Target, an AsnC family transcriptional regulator: MIERTVALLSTQKLGLSMTVFVEVKLSGHGRRYLAEFEEAIIGHPEVLECYTMAGGMDFMLKVVAQDIASYERFLRDHLLQLPHVHEAHSNIAMSTVKRTTELPLD

Starting minibinder: HLSPREEYEAANRAFNAAFKIAESRINRKAERKRRREEAELEPEVDPEADAIDEILLEELFKLSDIARDAFVRLNIALANQ

Modelled complex:
């Protein structure tokens, strides 16, 4: 029992959690639209990172979820319900090739 | 005869294709909801569309499991090189 439980937890630690990079477009432009979205996104612990973007989309989010069903519910019930959101385009990370906190120092 | 990497890549493509269909339906439903609320109309009720979305979610679960299993096999193969 305990060894099975540890193995299942280790599977989760090996990054079997789903990570999604989401581009968000708002329905309008202006500081108020951006600020209201930014304020609302802070209350969602599923969202680990949120960046303003140059170009056609307004934000890039890094979102984590347990599985595809929980991500779909987040997209449907939470993200698309945030103020001024026009649409979302998800890019699901299938695997991690490299991840580091080390900076290139020279 | 697909290599572990080719199996993983094919599983990824299949999952991503199915997800893009589901996401497009979610975005369109959210847009219709917003337009109906702006027009002060009743919420949309479409049980046939809901049934399709449920089938798509079930397919996404299957494709996600296939991709995850292919990823595990790929990592085992890489570790044995």
């Amino acid at each position: 029992m305990i060894e099975r439980t540890v193995a299942l937890l280790s599977t989760q630690k090996l990054g079997l959690s789903m990570t999604v990079f989401v581009e968000v477009k708002l329905s309008g432009h202006g500081r108020r639209y951006l600020a209201e979205f930014e304020e609302a996104i802070i209350g969602h612990p599923e969202v680990l990172e949120c960046y303003t973007m140059a170009g056609g989309m307004d934000f890039m989010l890094k979102v984590v979820a347990q599985d595809i069903a929980s991500y779909e519910r987040f997209l449907r019930d939470h993200l698309l319900q945030l103020p001024h959101v026009h649409e979302a385009h998800s890019n699901i990370a299938m695997s991690t090739v490299k991840r580091t906190t080390e900076l290139p120092l020279d | 005869h697909l290599s572990p990497r080719e199996e993983y890549e094919a599983a990824n493509r299949a999952f991503n294709a199915a997800f893009k269909i589901a996401e497009s339906r979610i975005n369109r439903k959210a847009e219709r909801k917003r337009r109906r609320e702006e027009a002060e109309l009743e919420p949309e009720v479409d049980p046939e569309a809901d049934a399709i979305d449920e089938i798509l979610l079930e397919e996404l679960f299957k494709l996600s499991d296939i991709a995850r299993d292919a990823f595990v096999r790929l990592n085992i193969a890489l570790a044995n090189q």

All structures and binding outcomes described here are predicted by computation, and none is measured in an experiment.

## Design 1: E31R

Problem: E31, on the binder's first helix, has no consistent contact with the target. With the starting design as the reference, what does E31R do?

Solution: Predicted binding is improved, and this design becomes the reference. R31 lies against target H86 and forms a salt bridge with target E87, which probably prefers a positive neighbour to a negative one. Nearby, binder R34 shifts its hydrogen bonds from the target backbone at V85 and H86 to that at L80 and L82.

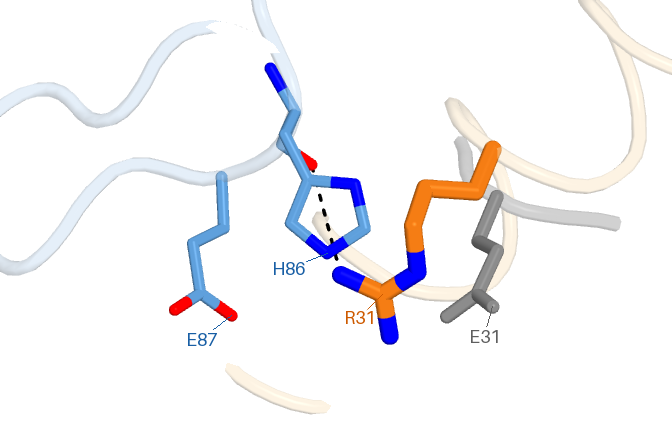
E31R beside target H86 and E87, with the old side chain in gray, the new one in orange and target residues in blue. Here and below, any dashes link polar atoms that lie close in one sampled model; the text follows the consensus of the predictions, so the two can differ.

## Design 2: L60F

Problem: L60, on the binder's second helix, rests against I68 in a target helix. How does the larger, aromatic replacement L60F fare?

Solution: Predicted binding is essentially unchanged, so the reference keeps L60. F60 meets the same I68, while binder N12 loses target M94 and binder F19 loses target I68 and Y71. The ring seems to rearrange the local packing without net benefit.

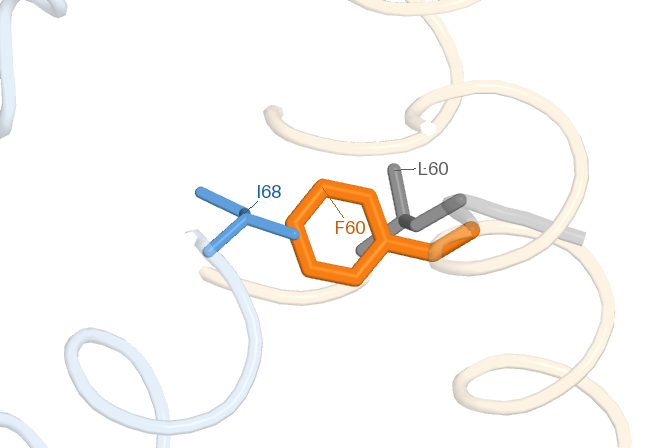
L60F next to target I68.

## Design 3: F19Y and R31N

Problem: On the binder's first helix, F19 sits among target I68, Y71, S90 and I92, and R31 engages target H86 and E87. What follows from combining F19Y with R31N?

Solution: The pair is strongly disfavored by the calculation and is dropped. The binder cannot be placed reliably, so its new contacts are unknown. A hydroxyl in a largely hydrophobic site could be costly, as could losing the salt bridge, but the two effects cannot be separated.

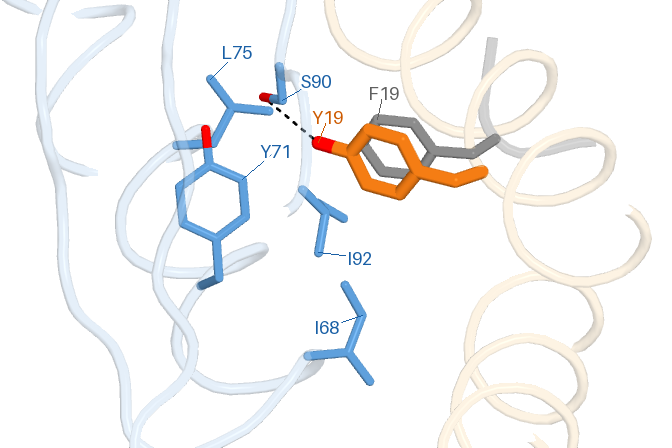
F19Y among target I68, Y71, L75, S90 and I92.

## Design 4: E23K and R31V

Problem: E23, on the binder's first helix, lies against H89 and S90 of a target strand and hydrogen-bonds to both the backbone and side chain of S90. Binder R31 meets target H86 and E87. What happens with E23K and R31V?

Solution: The modelled interaction gets much weaker, and the reference stands. No dependable binding arrangement emerges. Lysine cannot accept hydrogen bonds as glutamate does, and valine cannot form a salt bridge, so either replacement may contribute.

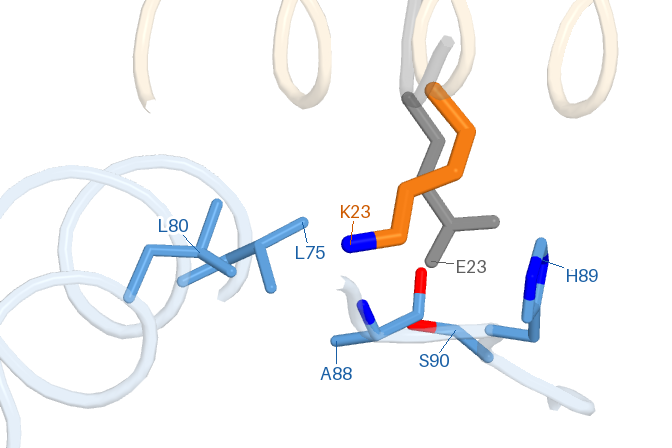
E23K, overlaid on the reference pose, with target L75, L80, A88, H89 and S90.

## Design 5: S64Y and D65N

Problem: Neither S64 nor D65, on the binder's second helix, keeps a regular contact with the target. Do S64Y and D65N make a difference?

Solution: Together they are expected to enhance affinity, and both enter the reference. Y64 reaches target I68, while N65 remains without a partner. Binder F71 gains target M94, although binder N12, L60 and F61 lose target M94, I68 and D67, respectively. Covering hydrophobic surface with the new ring is a plausible explanation, but neither replacement is tested alone.

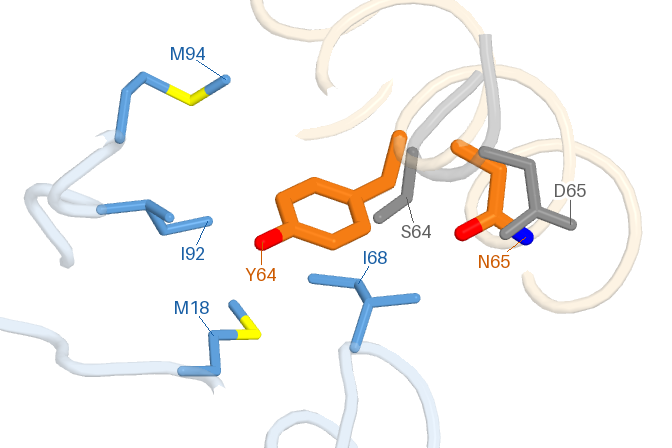
S64Y and D65N with target M18, I68, I92 and M94.

## Design 6: N27F and A30W

Problem: On the binder's first helix, N27 touches target E87 and hydrogen-bonds to the backbone of target A88, while A30 touches target L80. What is the effect of N27F with A30W?

Solution: Predicted binding is sharply reduced, and neither is kept. F27 meets target L80 and A88 but lacks the hydrogen bond. W30 contacts target L80, V85 and H86 and bonds to the L80 backbone. Meanwhile, binder I26 loses target R76 and L80, and binder R31 loses a hydrogen bond to the target H86 backbone. One or both bulky rings may disturb more than they add.

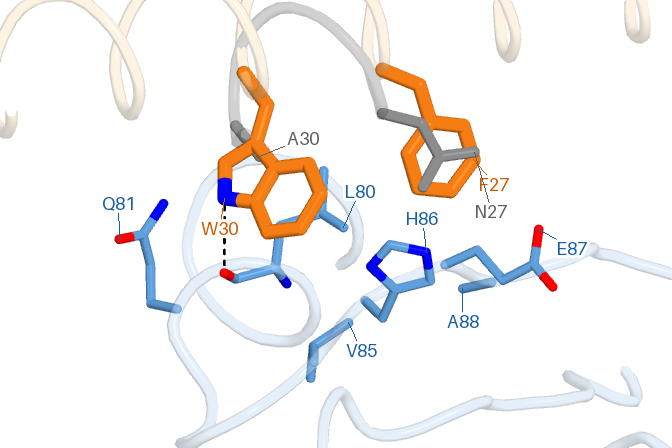
N27F and A30W with target L80, Q81, V85, H86, E87 and A88.

## Design 7: Y8F

Problem: In the reference, Y8, early in the binder's first helix, only grazes target M94. Does removing its hydroxyl through Y8F matter?

Solution: The calculation shows no clear preference, and Y8 stays. F8 is just as loosely associated with M94, which suggests that the hydroxyl contributes little at this edge of the interface.

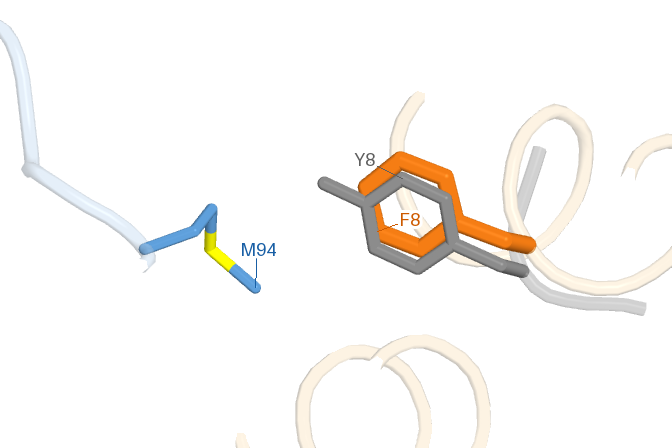
Y8F near target M94.

## Design 8: F15H and F19M

Problem: Binder F15 and F19, a helical turn apart, both contact target I68 and I92, and F19 also meets target Y71 and S90. How does a design with F15H and F19M compare?

Solution: The combination is expected to reduce affinity greatly, so both phenylalanines remain. The modelled complex is too uncertain to read contacts from. Histidine is more polar and methionine more flexible than phenylalanine, so the hydrophobic patch may be less well covered, though the share of each is unknown.

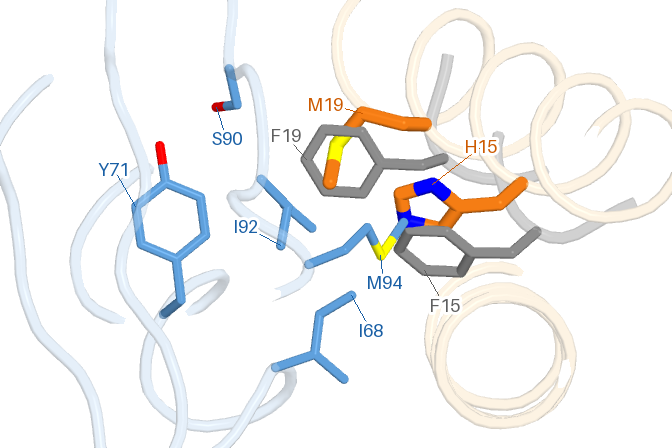
F15H and F19M with target I68, Y71, S90, I92 and M94.

## Design 9: E23I

Problem: Binder E23 now touches target L75 as well as H89 and S90, and retains its hydrogen bonds to S90. What does the hydrophobic replacement E23I do on its own?

Solution: It is expected to hurt severely and is not adopted. The calculation finds no trustworthy placement for the binder. The isoleucine side chain cannot form hydrogen bonds, so the likely cost is leaving the polar groups of target S90 without their partner.

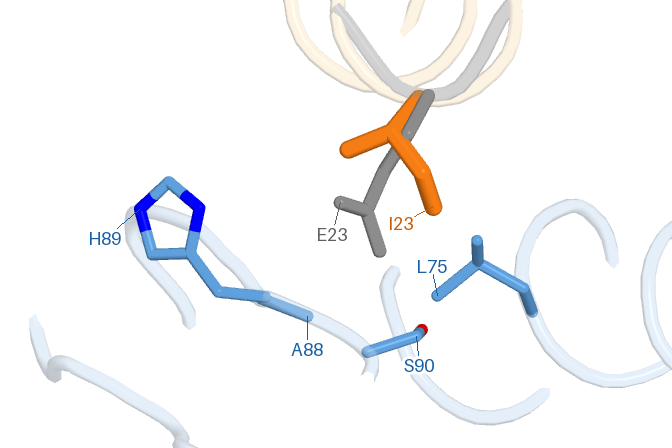
E23I, overlaid on the reference pose, with target L75, A88, H89 and S90.

## Design 10: I26L

Problem: I26, on the binder's first helix, lies against the target's helical residues E72, L75, R76 and L80. What comes of moving its branch point with I26L?

Solution: The modelled interaction gets stronger, and L26 joins the reference. It touches target E72, L75 and R76 but no longer L80, so the contacts do not explain the gain. Leucine generally suits a helix better than isoleucine does, which may play a part.

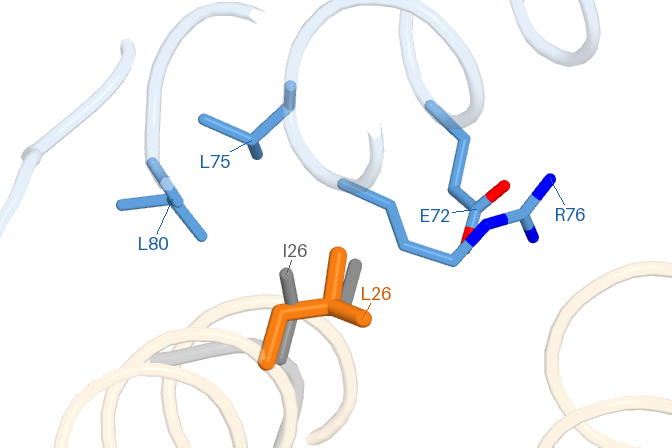
I26L against target E72, L75, R76 and L80.

## Design 11: R34G

Problem: R34, late in the binder's first helix, hydrogen-bonds to the target backbone at L80 and L82. What is the result of R34G?

Solution: Predicted binding is reduced, and the reference retains R34. G34 makes no lasting contact with the target. The loss probably reflects the missing hydrogen bonds, perhaps along with glycine's tendency to loosen a helix.

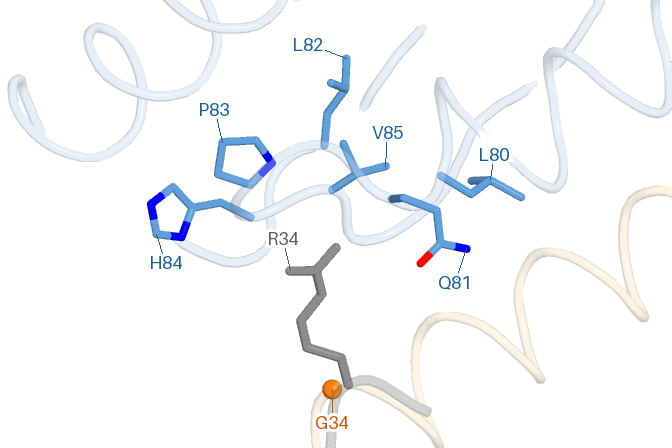
R34G beside the target stretch from L80 to V85.

## Design 12: A22Y

Problem: A22, on the binder's first helix, has no regular partner on the target. How does the much larger side chain of A22Y fare?

Solution: It is favored by the calculation and is carried forward in the reference. Y22 lies against target E72 and hydrogen-bonds to it. Binder L26 gives up E72, and contact with target A69 passes from binder L57 to F61. Tyrosine seems to have the length and hydroxyl needed to engage a carboxylate beyond alanine's reach.

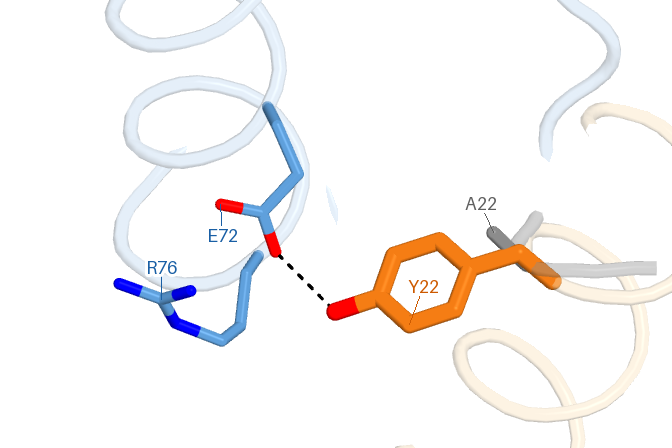
A22Y with target E72 and R76.

## Design 13: K33Q

Problem: K33, on the binder's first helix, forms a hydrogen bond with target Q81. What does the uncharged replacement K33Q change?

Solution: Expected affinity stays about level, and K33 remains. Q33 has no persistent target contact, so the bond to Q81 appears to be worth little, as is common where water competes for polar groups.

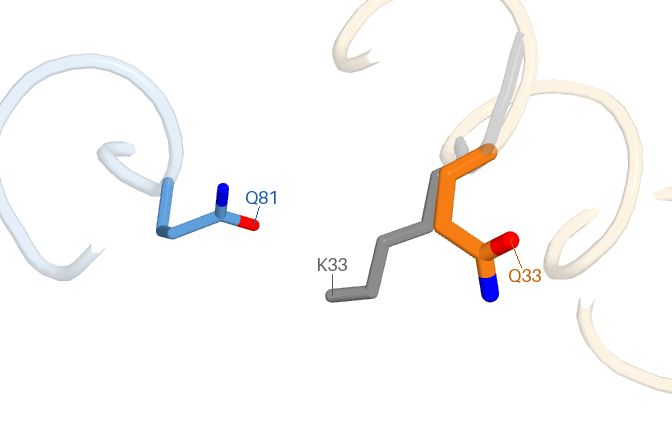
K33Q near target Q81.

## Design 14: R34K

Problem: Binder R34 donates hydrogen bonds to the backbone of target L80 and L82. How does R34K, with a shorter positive side chain, compare?

Solution: The modelled interaction is about as strong as before, and the reference is unaltered. K34 bonds to the target backbone at L80, L82 and V85 and touches target Q81. Taken with the glycine result, this suggests that either long, positive donor can serve these backbone carbonyls.

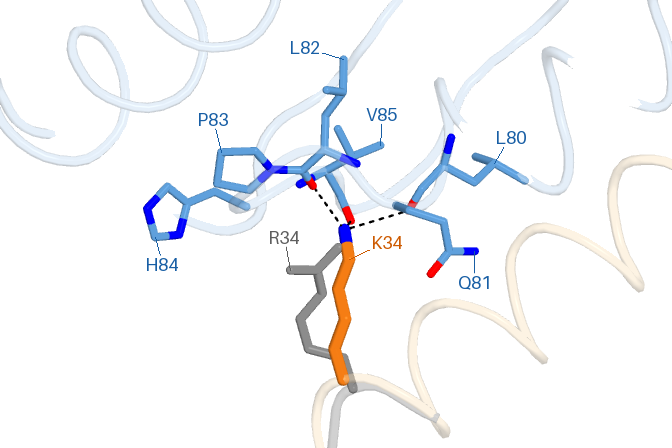
R34K beside target L80, Q81, L82, P83, H84 and V85.

## Design 15: E23V and R31S

Problem: Binder E23 contacts target L75 and H89 and bonds to S90, while binder R31 rests on target H86 and bonds to its backbone. What do E23V and R31S do together?

Solution: Predicted binding is greatly reduced, and both are set aside. V23 only brushes target L75 and A88, S31 holds no contact, and binder N27 loses target E87. Both side chains seem too short to keep the original bonds. The E23I result makes position 23 a suspect, but R31S may add to the loss.

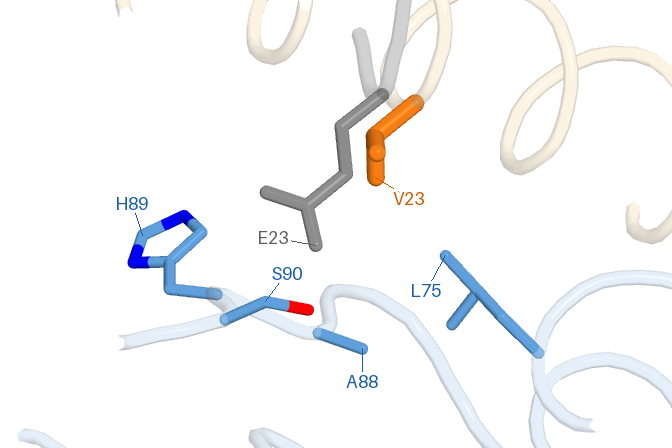
E23V with target L75, A88, H89 and S90.

## Design 16: Y64F

Problem: Y64, on the binder's second helix, now lies against target M18 and I68. What happens when Y64F removes its hydroxyl?

Solution: Predicted binding is roughly unchanged, so Y64 is kept. F64 touches the same residues, which implies that the ring supplies the packing and the hydroxyl is dispensable.

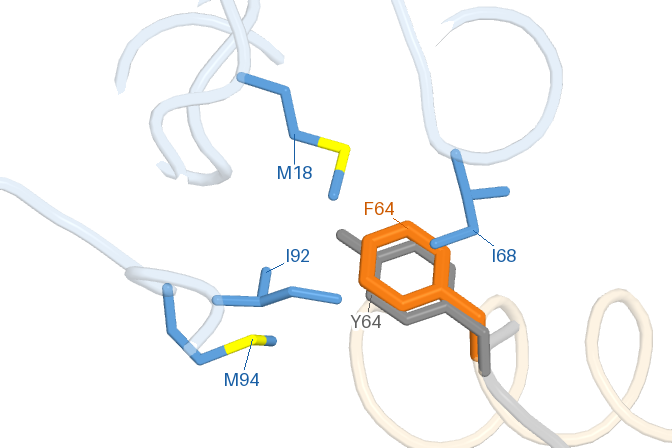
Y64F with target M18, I68, I92 and M94.

## Design 17: N27E

Problem: Binder N27 touches target E87 and hydrogen-bonds to the backbone of target A88. What is the effect of introducing a negative charge with N27E?

Solution: The calculation rates the two designs about equally, and N27 stays. E27 preserves both interactions and adds target L80, while binder E23 loses its packing against target S90. Keeping the backbone hydrogen bond may be why glutamate is tolerated.

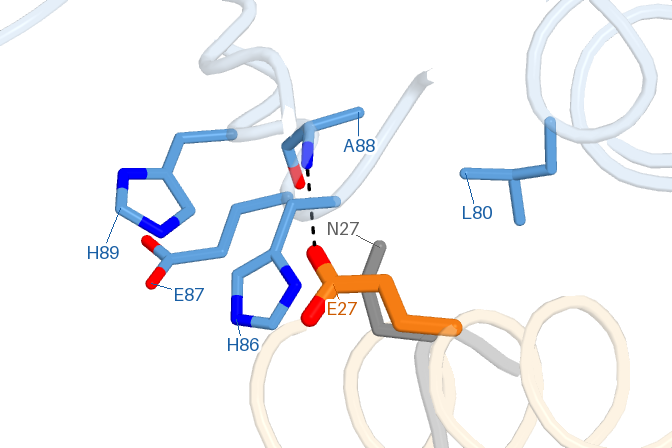
N27E with target L80, H86, E87, A88 and H89.

## Design 18: E23F and R34K

Problem: Binder E23 bonds to target S90 and touches L75 and H89, while binder R34 bonds to the target backbone at L80 and L82. How does E23F fare alongside R34K?

Solution: The design is heavily disfavored by the calculation, and the reference holds. F23 contacts target Y71, L75 and S90 without the hydrogen bonds. K34 makes the same contacts as in design 14, where it is neutral alone, so the loss points to E23F. Aromatic packing apparently cannot stand in for the bonds to S90.

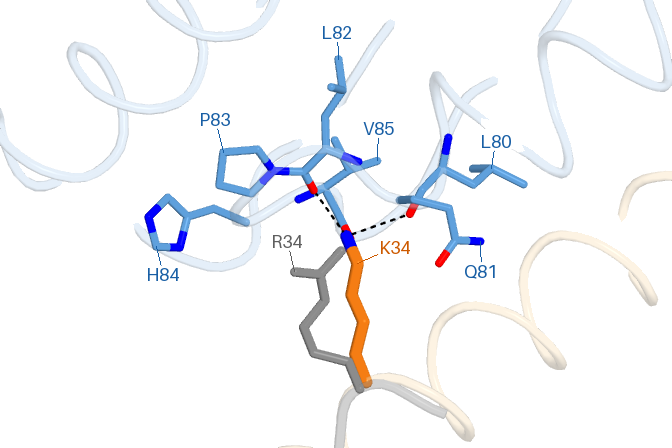
R34K with target residues L80 through V85.

## Design 19: E23N

Problem: Binder E23 lies against target L75, H89 and S90, bonding to the backbone and side chain of S90. What does E23N, a shorter and neutral polar replacement, do?

Solution: The modelled interaction gets weaker, and E23 is retained. N23 bonds to the backbone of target A88 instead of to S90, and binder F61 gains target E72. The penalty is milder than with isoleucine, perhaps because asparagine still offers the strand a polar partner.

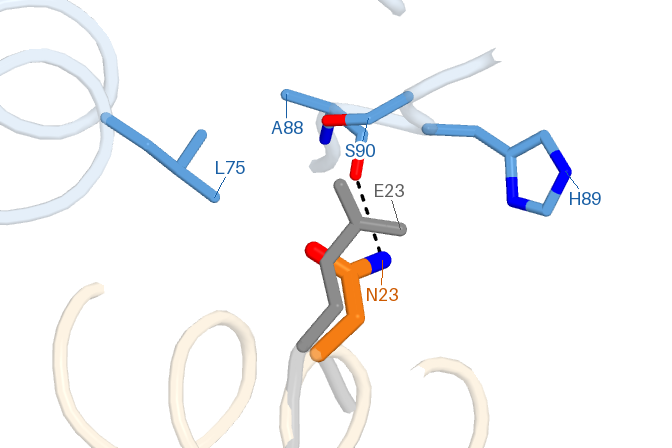
E23N with target L75, A88, H89 and S90.

## The final design

The best design overall is design 12, which carries E31R, S64Y, D65N, I26L and A22Y. Its predicted binding is much improved over the start, and its interface is modelled with confidence.

Final sequence: HLSPREEYEAANRAFNAAFKIYESRLNRKARRKRRREEAELEPEVDPEADAIDEILLEELFKLYNIARDAFVRLNIALANQ

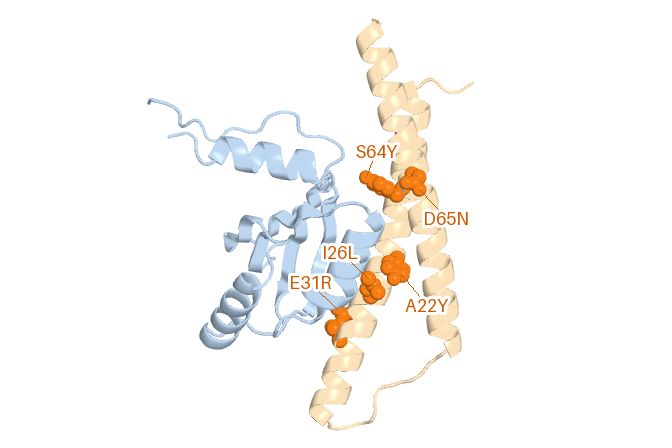
The final complex, with the target in pale blue, the binder in pale orange and side chains that differ from the start as orange spheres.

## What this target wants from a binder

The predictions most clearly favor glutamate at binder position 23, hydrogen-bonded to target S90. Further along the first helix, they favor side chains that bond to the target backbone: asparagine or glutamate at 27, arginine at 31, and arginine or lysine at 34. Facing the target helix, they prefer tyrosine at binder position 22 for target E72, and leucine at 26 for target L75 and R76.

The favored designs also cover the target's hydrophobic surface around M18, I68, Y71, I92 and M94 with binder F15, F19, F61, F71 and an aromatic ring at 64, although F61 and F71 are never varied. The replacements tried at binder positions 8, 33 and 60 make little predicted difference.

The calculations argue against hydrophobic or shorter side chains at binder position 23 and against glycine at 34. On the less direct evidence of paired replacements, they also disfavor lysine at 23, bulky rings at 27 and 30 together, and more polar or flexible substitutes for F15 and F19.